# Fitting a nanobody to an AraC/XylS-type helical surface

How does a protein grip a surface where acids, bases and nonpolar side chains lie side by side? Covering a charged group strips away its water, a cost that a polar partner has to repay, while nonpolar groups ask for a close fit. That is the problem posed by this largely helical site on an HTH araC/xylS-type domain-containing protein from Streptomyces.

The target sequence, possibly one domain of the protein: MTEHPQPASRSRQGVIEAIRWTEDHLDQKFNVEDLAIRAHVSRKTFQRHFHAVTGSAPLEWLIARRIDLAKHLLETTNLPIRAVARRSGFHGESLFRYHWRRLMGGTPSAWRTHRSKDQQSA

The starting nanobody (VHH): QVQLVESGGGSVQAGGSLRLSCAASGRTFSLAKMAWFRQAPGKERENVAVIIVVSGTTYYAESVKGRFTISRDNAKNTVYLQMNSLKPEDTAVYYCAATTLNGPGLELPEYWLYWGQGTQVTVSS

Co-folded model of the target and the binder:
């Protein structure tokens, strides 16, 4: 790995590595503080570098990524909605449905039905 | 985990064309952007073209604008780089890259989370 010339580039690299870890572990229970620890920086430093790297706040980013995992699970499994929520890293079905409606509109079940029709027509 | 596999590299005469392909597999559902980078001998790896997965919006390095086209087949999770009017200075190893990140700094290789093995493109005078 080539060292970057700026002092903050090592902290930024730690944040990028924490992001890579997150993409492979979205189904696990953790929060923004856990990610900052993994990146070896304070929560404040993590939020600053995270915004610089992603353009987003860490919590909103994490919620969006977990919704993306839920979409994948809805397409590829017959898991009930409660199980999809759990395997996507949400603590409960109510919170999952709240964020789903906020980010996607409608319901997870309706989306699953629509995606099944689209995949068969392809 | 995402795996990227490039193909389509080779040798051509100046003025010729090549089409590179990059097949993505694994947990591709959250990819936000895909790109081609290249690295010529003795030089830093540089961004060549970027495609935004959701919108299809594309960006190109100035050195390839008008000659190269990046495109994506959403159904197959495959990205292409059509390279026309090739020049000897286009000789490099070309890498497919993917990221879930949406922030600034897209030209920097460190923001790209997943990489292919690279495919050699050689353009003879």
């Amino acid at each position: 790995m080539t060292e970057h010339p700026q002092p903050a580039s090592r902290s930024r690299q730690g944040v990028i590595e924490a992001i890579r870890w997150t993409e492979d572990h979205l189904d696990q229970k953790f929060n923004v503080e856990d990610l900052a620890i993994r990146a070896h920086v304070s929560r404040k430093t993590f939020q600053r570098h995270f915004h610089a790297v992603t353009g987003s706040a860490p919590l909103e980013w994490l919620i969006a990524r977990r919704i993306d995992l839920a979409k994948h699970l809805l397409e590829t499994t017959n898991l009930p909605i409660r199980a999809v929520a759990r395997r996507s890293g949400f603590h409960g079905e109510s919170l999952f449905r709240y964020h789903w409606r906020r980010l996607m509109g409608g319901t997870p079940s309706a989306w699953r039905t629509h995606r099944s029709k689209d995949q068969q027509s392809a | 985990q995402v795996q990227l596999v490039e193909s389509g590299g080779g040798s051509v005469q100046a003025g010729g064309s090549l089409r590179l392909s990059c097949a993505a597999s694994g947990r591709t559902f959250s990819l936000a952007k895909m790109a081609w980078f290249r690295q010529a001998p003795g030089k830093e790896r540089e961004n060549v073209a970027v495609i935004i997965v959701v919108s299809g919006t594309t960006y190109y390095a100035e050195s390839v604008k008008g000659r190269f086209t990046i495109s994506r087949d959403n159904a197959k999770n495959t990205v292409y780089l059509q390279m026309n009017s090739l020049k000897p200075e286009d000789t490099a190893v070309y890498y497919c890259a993917a990221t879930t990140l949406n922030g600034p700094g897209l030209e920097l290789p460190e923001y790209w989370l997943y990489w292919g093995q690279g495919t050699q493109v050689t353009v003879s005078s």

All structures and binding outcomes here are computational estimates drawn from predicted interfaces, and none has been measured. Numbering runs sequentially along each chain and does not follow an antibody scheme. Every change is made in the binder, whose recognition loops are called CDRs. Each mutant is built from the best design so far and compared with it.

## The far end of CDR3

What happens when we change L to R at position 113, in CDR3?

Result: Computed binding goes up sharply. The starting design, with leucine, cannot be placed reliably on the target. With arginine it can: R113 forms salt bridges with the target's E23 and D24 and lies against its R20. Two arginines so close should repel, but the neighboring acids probably more than compensate. R113 is carried forward.

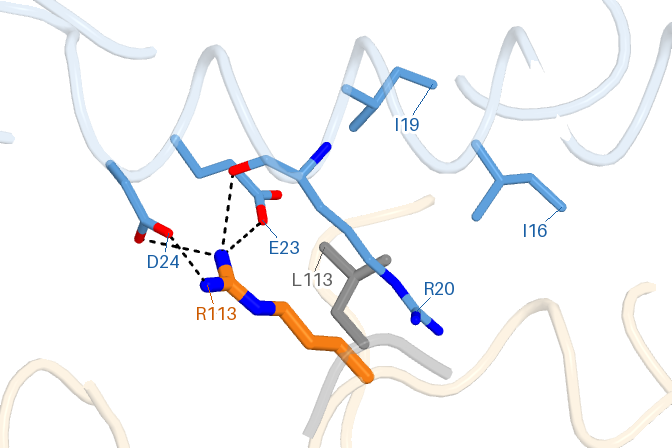
The change of L to R at position 113 is shown with the old side chain gray, the new one orange and target residues, including R20, E23 and D24, blue. Dashes in these pictures mark polar contacts in a single prediction; the discussion ignores those that don't recur across predictions.

Next door in CDR3, what does W to D at position 112 do?

Result: It is predicted to destabilize the complex greatly. The tryptophan only grazes the target's R20, and an acid might seem a natural partner for that arginine, yet the mutant has no dependable binding position. So light a contact does not explain the loss.

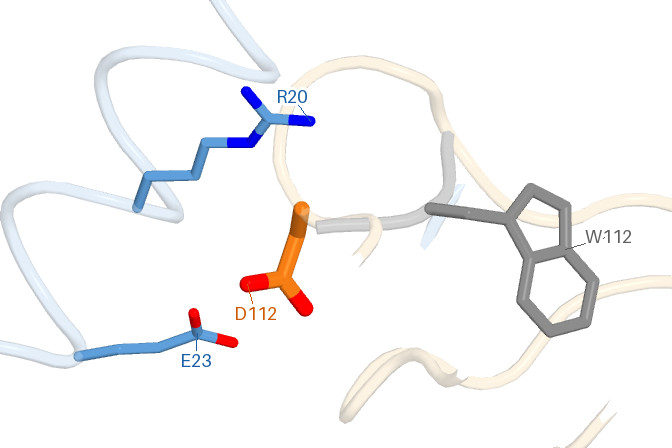
The change of W to D at position 112 is laid onto the earlier design's pose, beside target R20 and E23.

How does another base compare, with R to K at position 113?

Result: Computed binding goes down steeply. Arginine pairs with the target's E23 and D24, whereas lysine leaves the binder's placement uncertain. Positive charge alone seems insufficient. Arginine's broad, flat guanidinium group may span the acids and rest against target R20 in a way that lysine's amine cannot.

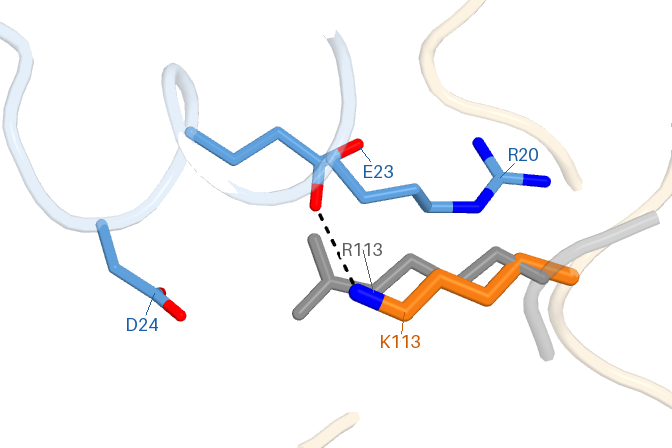
The change of R to K at position 113 appears with target R20, E23 and D24.

## The CDR1 side of the interface

Turning to CDR1, what should we expect from S to G at position 30?

Result: This change is predicted to stabilize the complex. Serine has no lasting contact, and glycine merely brushes the target's R65 and D68. The larger differences lie nearby: binder R27 now rests on target L69 and H72, and binder F29 trades target L69 for K71. Glycine's small size or backbone freedom plausibly lets the loop settle differently. G30 joins R113 in the best design so far.

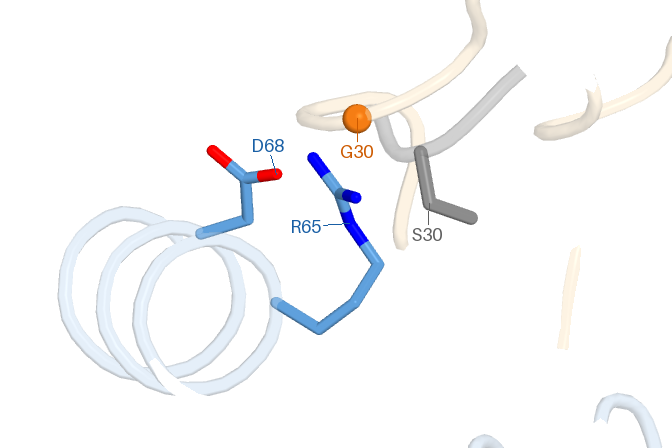
The change of S to G at position 30 is drawn with target R65 and D68.

In the same loop, what comes of R to L at position 27?

Result: Computed binding goes down a long way. Arginine lies against the target's L69 and H72 and hydrogen bonds to the backbone of its E23. Leucine might suit such packing, but no reliable complex emerges. Arginine's reach or its polar tip may be what is missing.

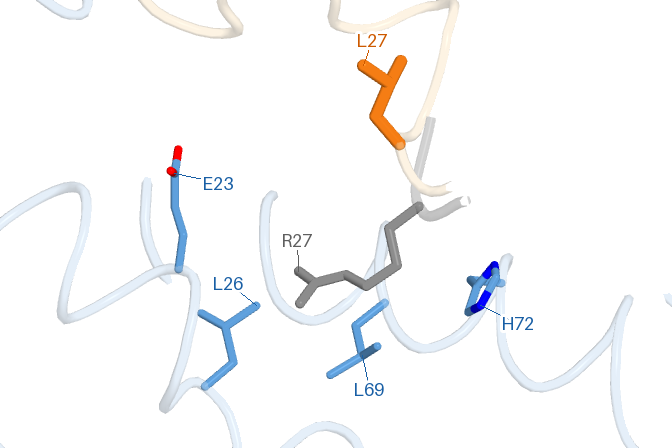
The change of R to L at position 27 is overlaid on the earlier pose, among target E23, L26, L69 and H72.

One residue earlier, how does G to Y at position 26 fare?

Result: The mutant is predicted to destabilize the complex severely. Glycine just skims the target's H72, and with tyrosine the binder has no clear placement. Perhaps the loop needs a backbone shape here that glycine adopts most easily.

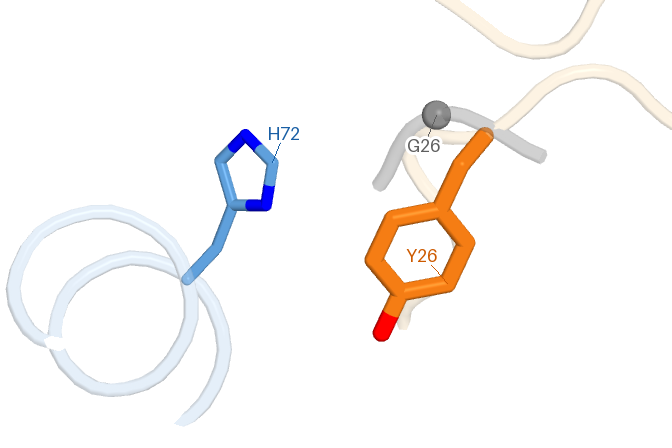
The change of G to Y at position 26 is seen beside target H72.

## Along the CDR3 loop

Back in CDR3, what about W to L at position 112?

Result: Computed binding goes down heavily. Tryptophan's glancing contact with target R20 gives way to an unsettled complex. Since both an acid and a smaller nonpolar residue fare badly, the large ring may support the nanobody's own loop, something target contacts cannot establish.

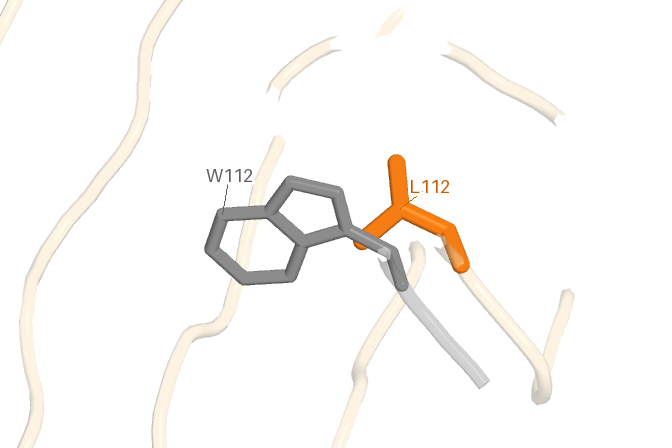
The change of W to L at position 112 is shown with no target residue near enough to draw.

Suppose we remove a CDR3 charge, with E to M at position 110?

Result: The change is predicted to destabilize the complex strongly. E110 hydrogen bonds through its backbone to the target's R20, while the methionine mutant finds no convincing fit. Methionine has the same backbone, so that bond alone is no explanation. The negative charge may be useful near this arginine-bearing stretch of the target.

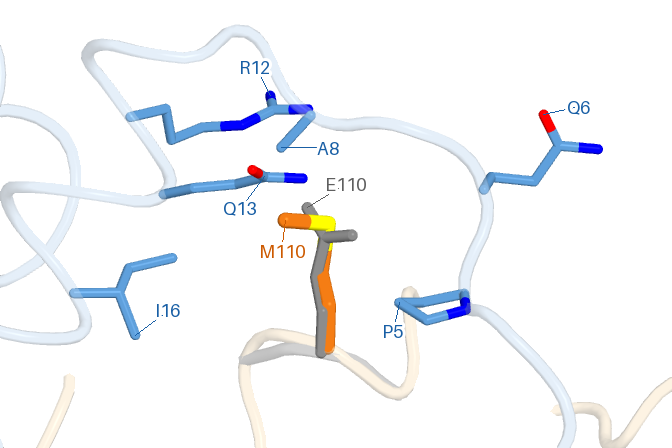
The change of E to M at position 110 is laid onto the earlier pose, near target residues including A8, R12, Q13 and I16.

Near the start of CDR3, what follows from T to G at position 100?

Result: Computed binding goes far down. Threonine both touches and hydrogen bonds to the target's E23, and with glycine the binding position becomes uncertain. Losing a hydroxyl suited to that acid probably hurts, and extra flexibility may add to the cost.

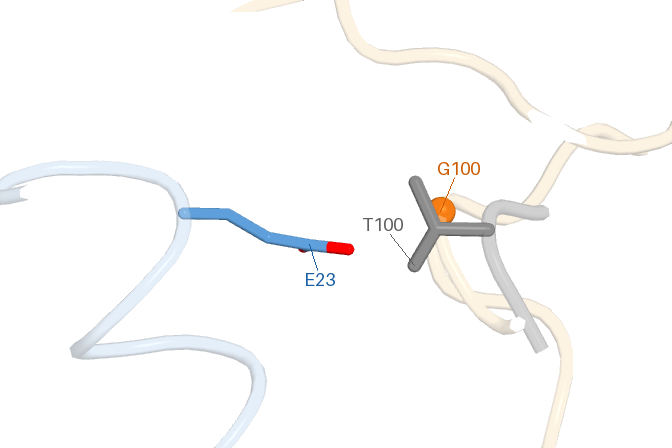
The change of T to G at position 100 appears next to target E23.

## Position 30 in CDR1

What does a ring do in CDR1, with G to Y at position 30?

Result: It is predicted to destabilize the complex substantially. Where glycine brushes target R65 and D68, tyrosine presses on E23 and R65. Binder F29 also regains target L69, and binder Y111 gains a hydrogen bond to the backbone of target Q6. However, binder R27 leaves target L69 and H72, and F29 leaves target K71. The new contacts apparently do not repay those displaced.

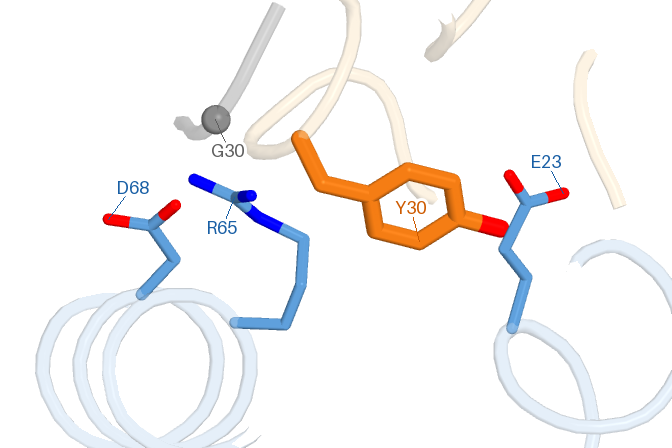
The change of G to Y at position 30 is drawn with target E23, R65 and D68.

And a single methyl group, with G to A at position 30?

Result: Computed binding goes down, though less than with tyrosine. Alanine keeps no consistent contact, not even glycine's light touch on target R65 and D68. The binder shifts, its R27 losing target L69 and H72 and its F29 losing target K71. Even a methyl seems enough to disturb the loop.

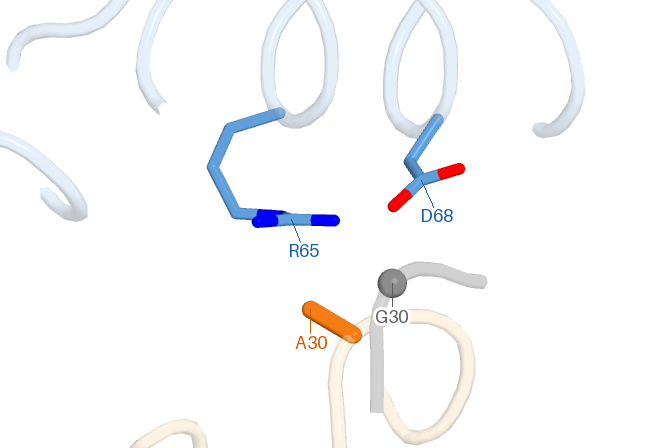
The change of G to A at position 30 is shown near target R65 and D68.

Where does G to H at position 30 fall?

Result: Computed binding goes down markedly. Histidine sits against the target's R65 and D68, which glycine hardly reaches, but binder R27 loses target L69, and binder F29 loses target K71 and E75. Serine, tyrosine, alanine and histidine all lack the R27–L69 and F29–K71 pairings, suggesting that glycine's value lies in how it positions its neighbors. G30 stays.

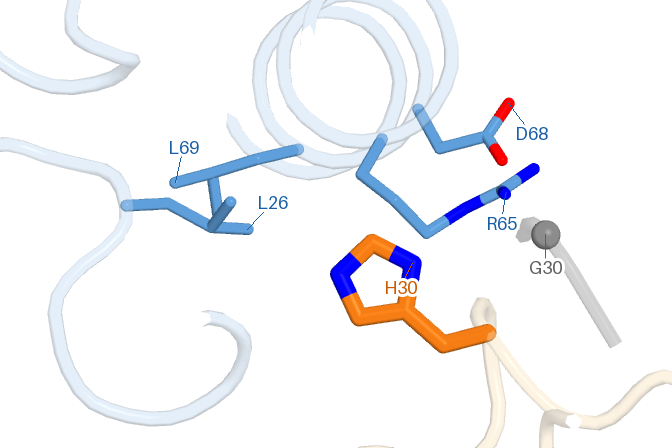
The change of G to H at position 30 appears among target L26, R65, D68 and L69.

## Side chains and backbone in CDR3

What happens when one CDR3 ring replaces another, with Y to H at position 111?

Result: The swap is predicted to destabilize the complex greatly. Tyrosine hydrogen bonds to the target's R12 and nestles against its R12, I16 and V53. With histidine, no trustworthy arrangement appears. The shorter, more polar ring probably cannot both cover that nonpolar surface and reach the arginine.

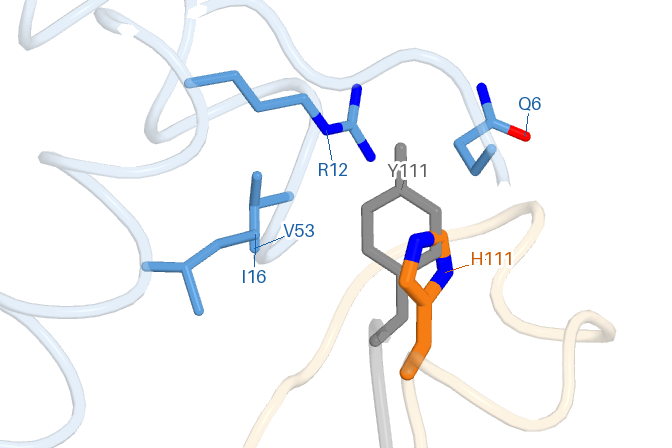
The change of Y to H at position 111 is shown with target Q6, R12, I16 and V53.

How about a side chain of similar size, with N to L at position 102 in CDR3?

Result: Computed binding goes down sharply. N102 shares a backbone-to-backbone hydrogen bond with the target's V53, whereas the leucine mutant cannot be confidently placed. That bond needs no particular side chain, so the effect may be indirect, with asparagine favoring the loop shape that presents the backbone.

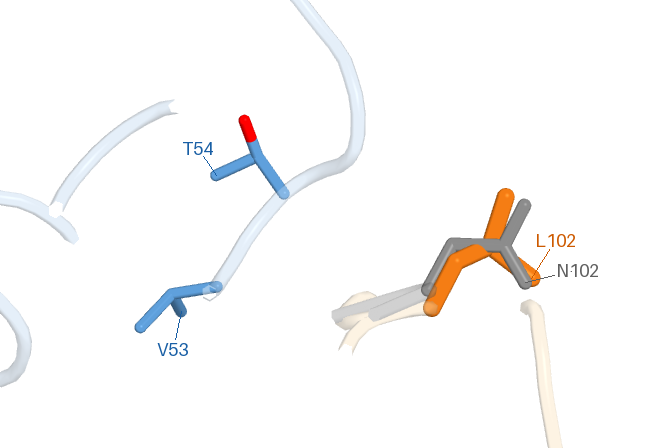
The change of N to L at position 102 is drawn beside target V53 and T54.

## Across CDR1 and CDR3

What does an added hydroxyl do in CDR1, with F to Y at position 29?

Result: Computed binding goes up. Tyrosine keeps phenylalanine's packing against the target's D68, K71, H72, E75 and W111, and adds hydrogen bonds to its E75 and R115. The likely benefit is that a hydroxyl, able to both donate and accept, engages these charged groups without unseating the ring. Y29 is carried forward.

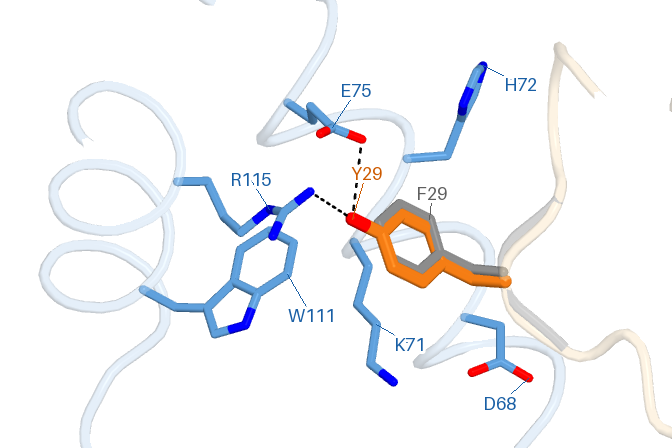
The change of F to Y at position 29 appears with target D68, K71, H72, E75, W111 and R115.

With Y29 in place, what comes of G to L at position 26 in CDR1?

Result: It is predicted to destabilize the complex strongly. Glycine's faint contact with target H72 disappears, and leucine makes no stable replacement. Over in CDR3, N102 loses its backbone bond with target V53, L108 comes off target P7, and E110 loses its hydrogen bond to the backbone of target A8. A change in one loop can apparently alter how another sits.

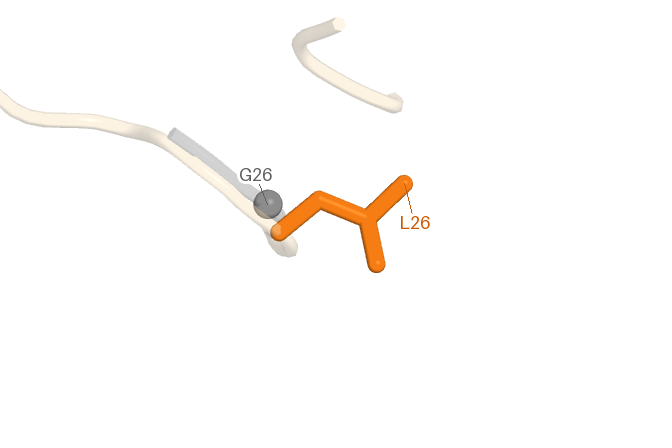
The change of G to L at position 26 is shown with the old binder laid onto the new pose and no target residue close enough to draw.

In the middle of CDR3, how does L to M at position 106 compare?

Result: Computed binding goes down. Leucine lightly touches the target's V53, while methionine holds no regular contact. Binder E110 loses its bond to the backbone of target A8, and binder Y111 loses its hydrogen bond and packing with target R12. Branched leucine may brace the loop better than flexible methionine.

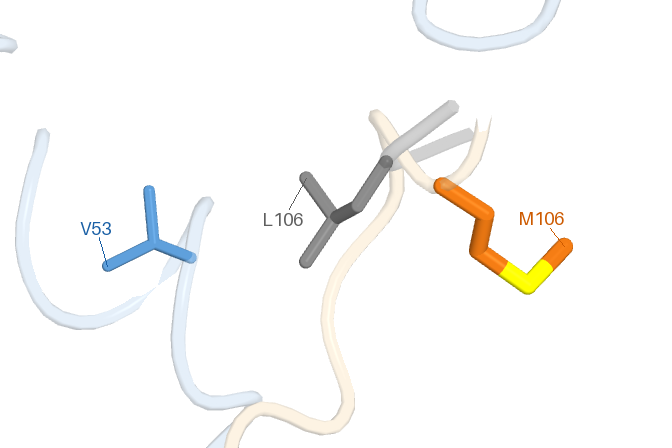
The change of L to M at position 106 is seen next to target V53.

What would you predict for R to V at position 27, in CDR1?

Result: The change is predicted to destabilize the complex severely. Valine rests on the target's L69 and H72 as arginine does, and the only contact lost is binder E110's packing against target A8. The contacts do not account for so large an effect, although leucine and valine together suggest that arginine's length or charge matters.

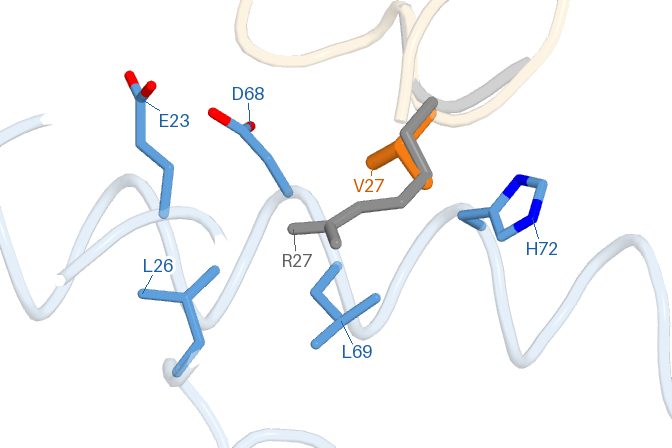
The change of R to V at position 27 is drawn among target E23, L26, D68, L69 and H72.

## The whole interface

The best design overall combines L to R at position 113, S to G at position 30 and F to Y at position 29. Its computed binding is far above that of the start, and its interface is confidently predicted.

Its sequence: QVQLVESGGGSVQAGGSLRLSCAASGRTYGLAKMAWFRQAPGKERENVAVIIVVSGTTYYAESVKGRFTISRDNAKNTVYLQMNSLKPEDTAVYYCAATTLNGPGLELPEYWRYWGQGTQVTVSS

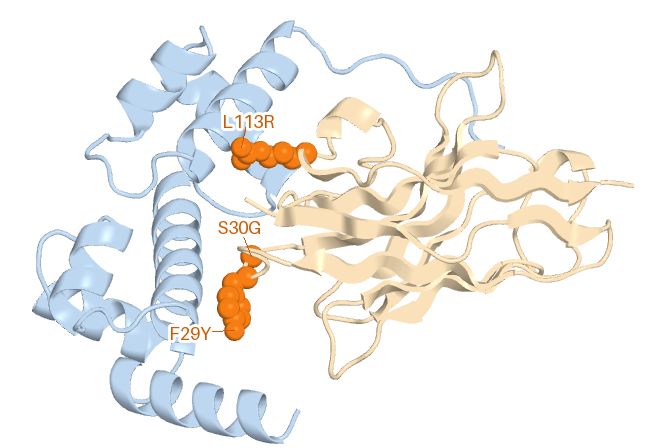
The whole final complex shows the target in pale blue and the binder in pale orange, with side chains that differ from the start as orange spheres.

So what does this target want? In CDR3, the predictions favor arginine at 113 for the target's acidic E23 and D24, threonine at 100 to hydrogen bond with that same E23, and tyrosine at 111 against target R12 and I16. They also favor keeping E110, which meets target A8 and R20, and N102, which joins G103 in backbone bonding to target V53. Binder L101 covers target I19 and V53, and L108 covers target P5 and P7, though neither leucine is tested by a change.

In CDR1, the predictions favor tyrosine at 29, with its ring packed and its hydroxyl available to target E75 and R115, arginine at 27 across target L69 and H72, and glycine at 26 and 30.

They argue against adding side chains at those glycines, putting shorter nonpolar residues at 27, or treating lysine as arginine's equal at 113. They also discourage replacing binder W112 or L106 merely because these residues hardly meet the target, since they may hold the contacting residues in place.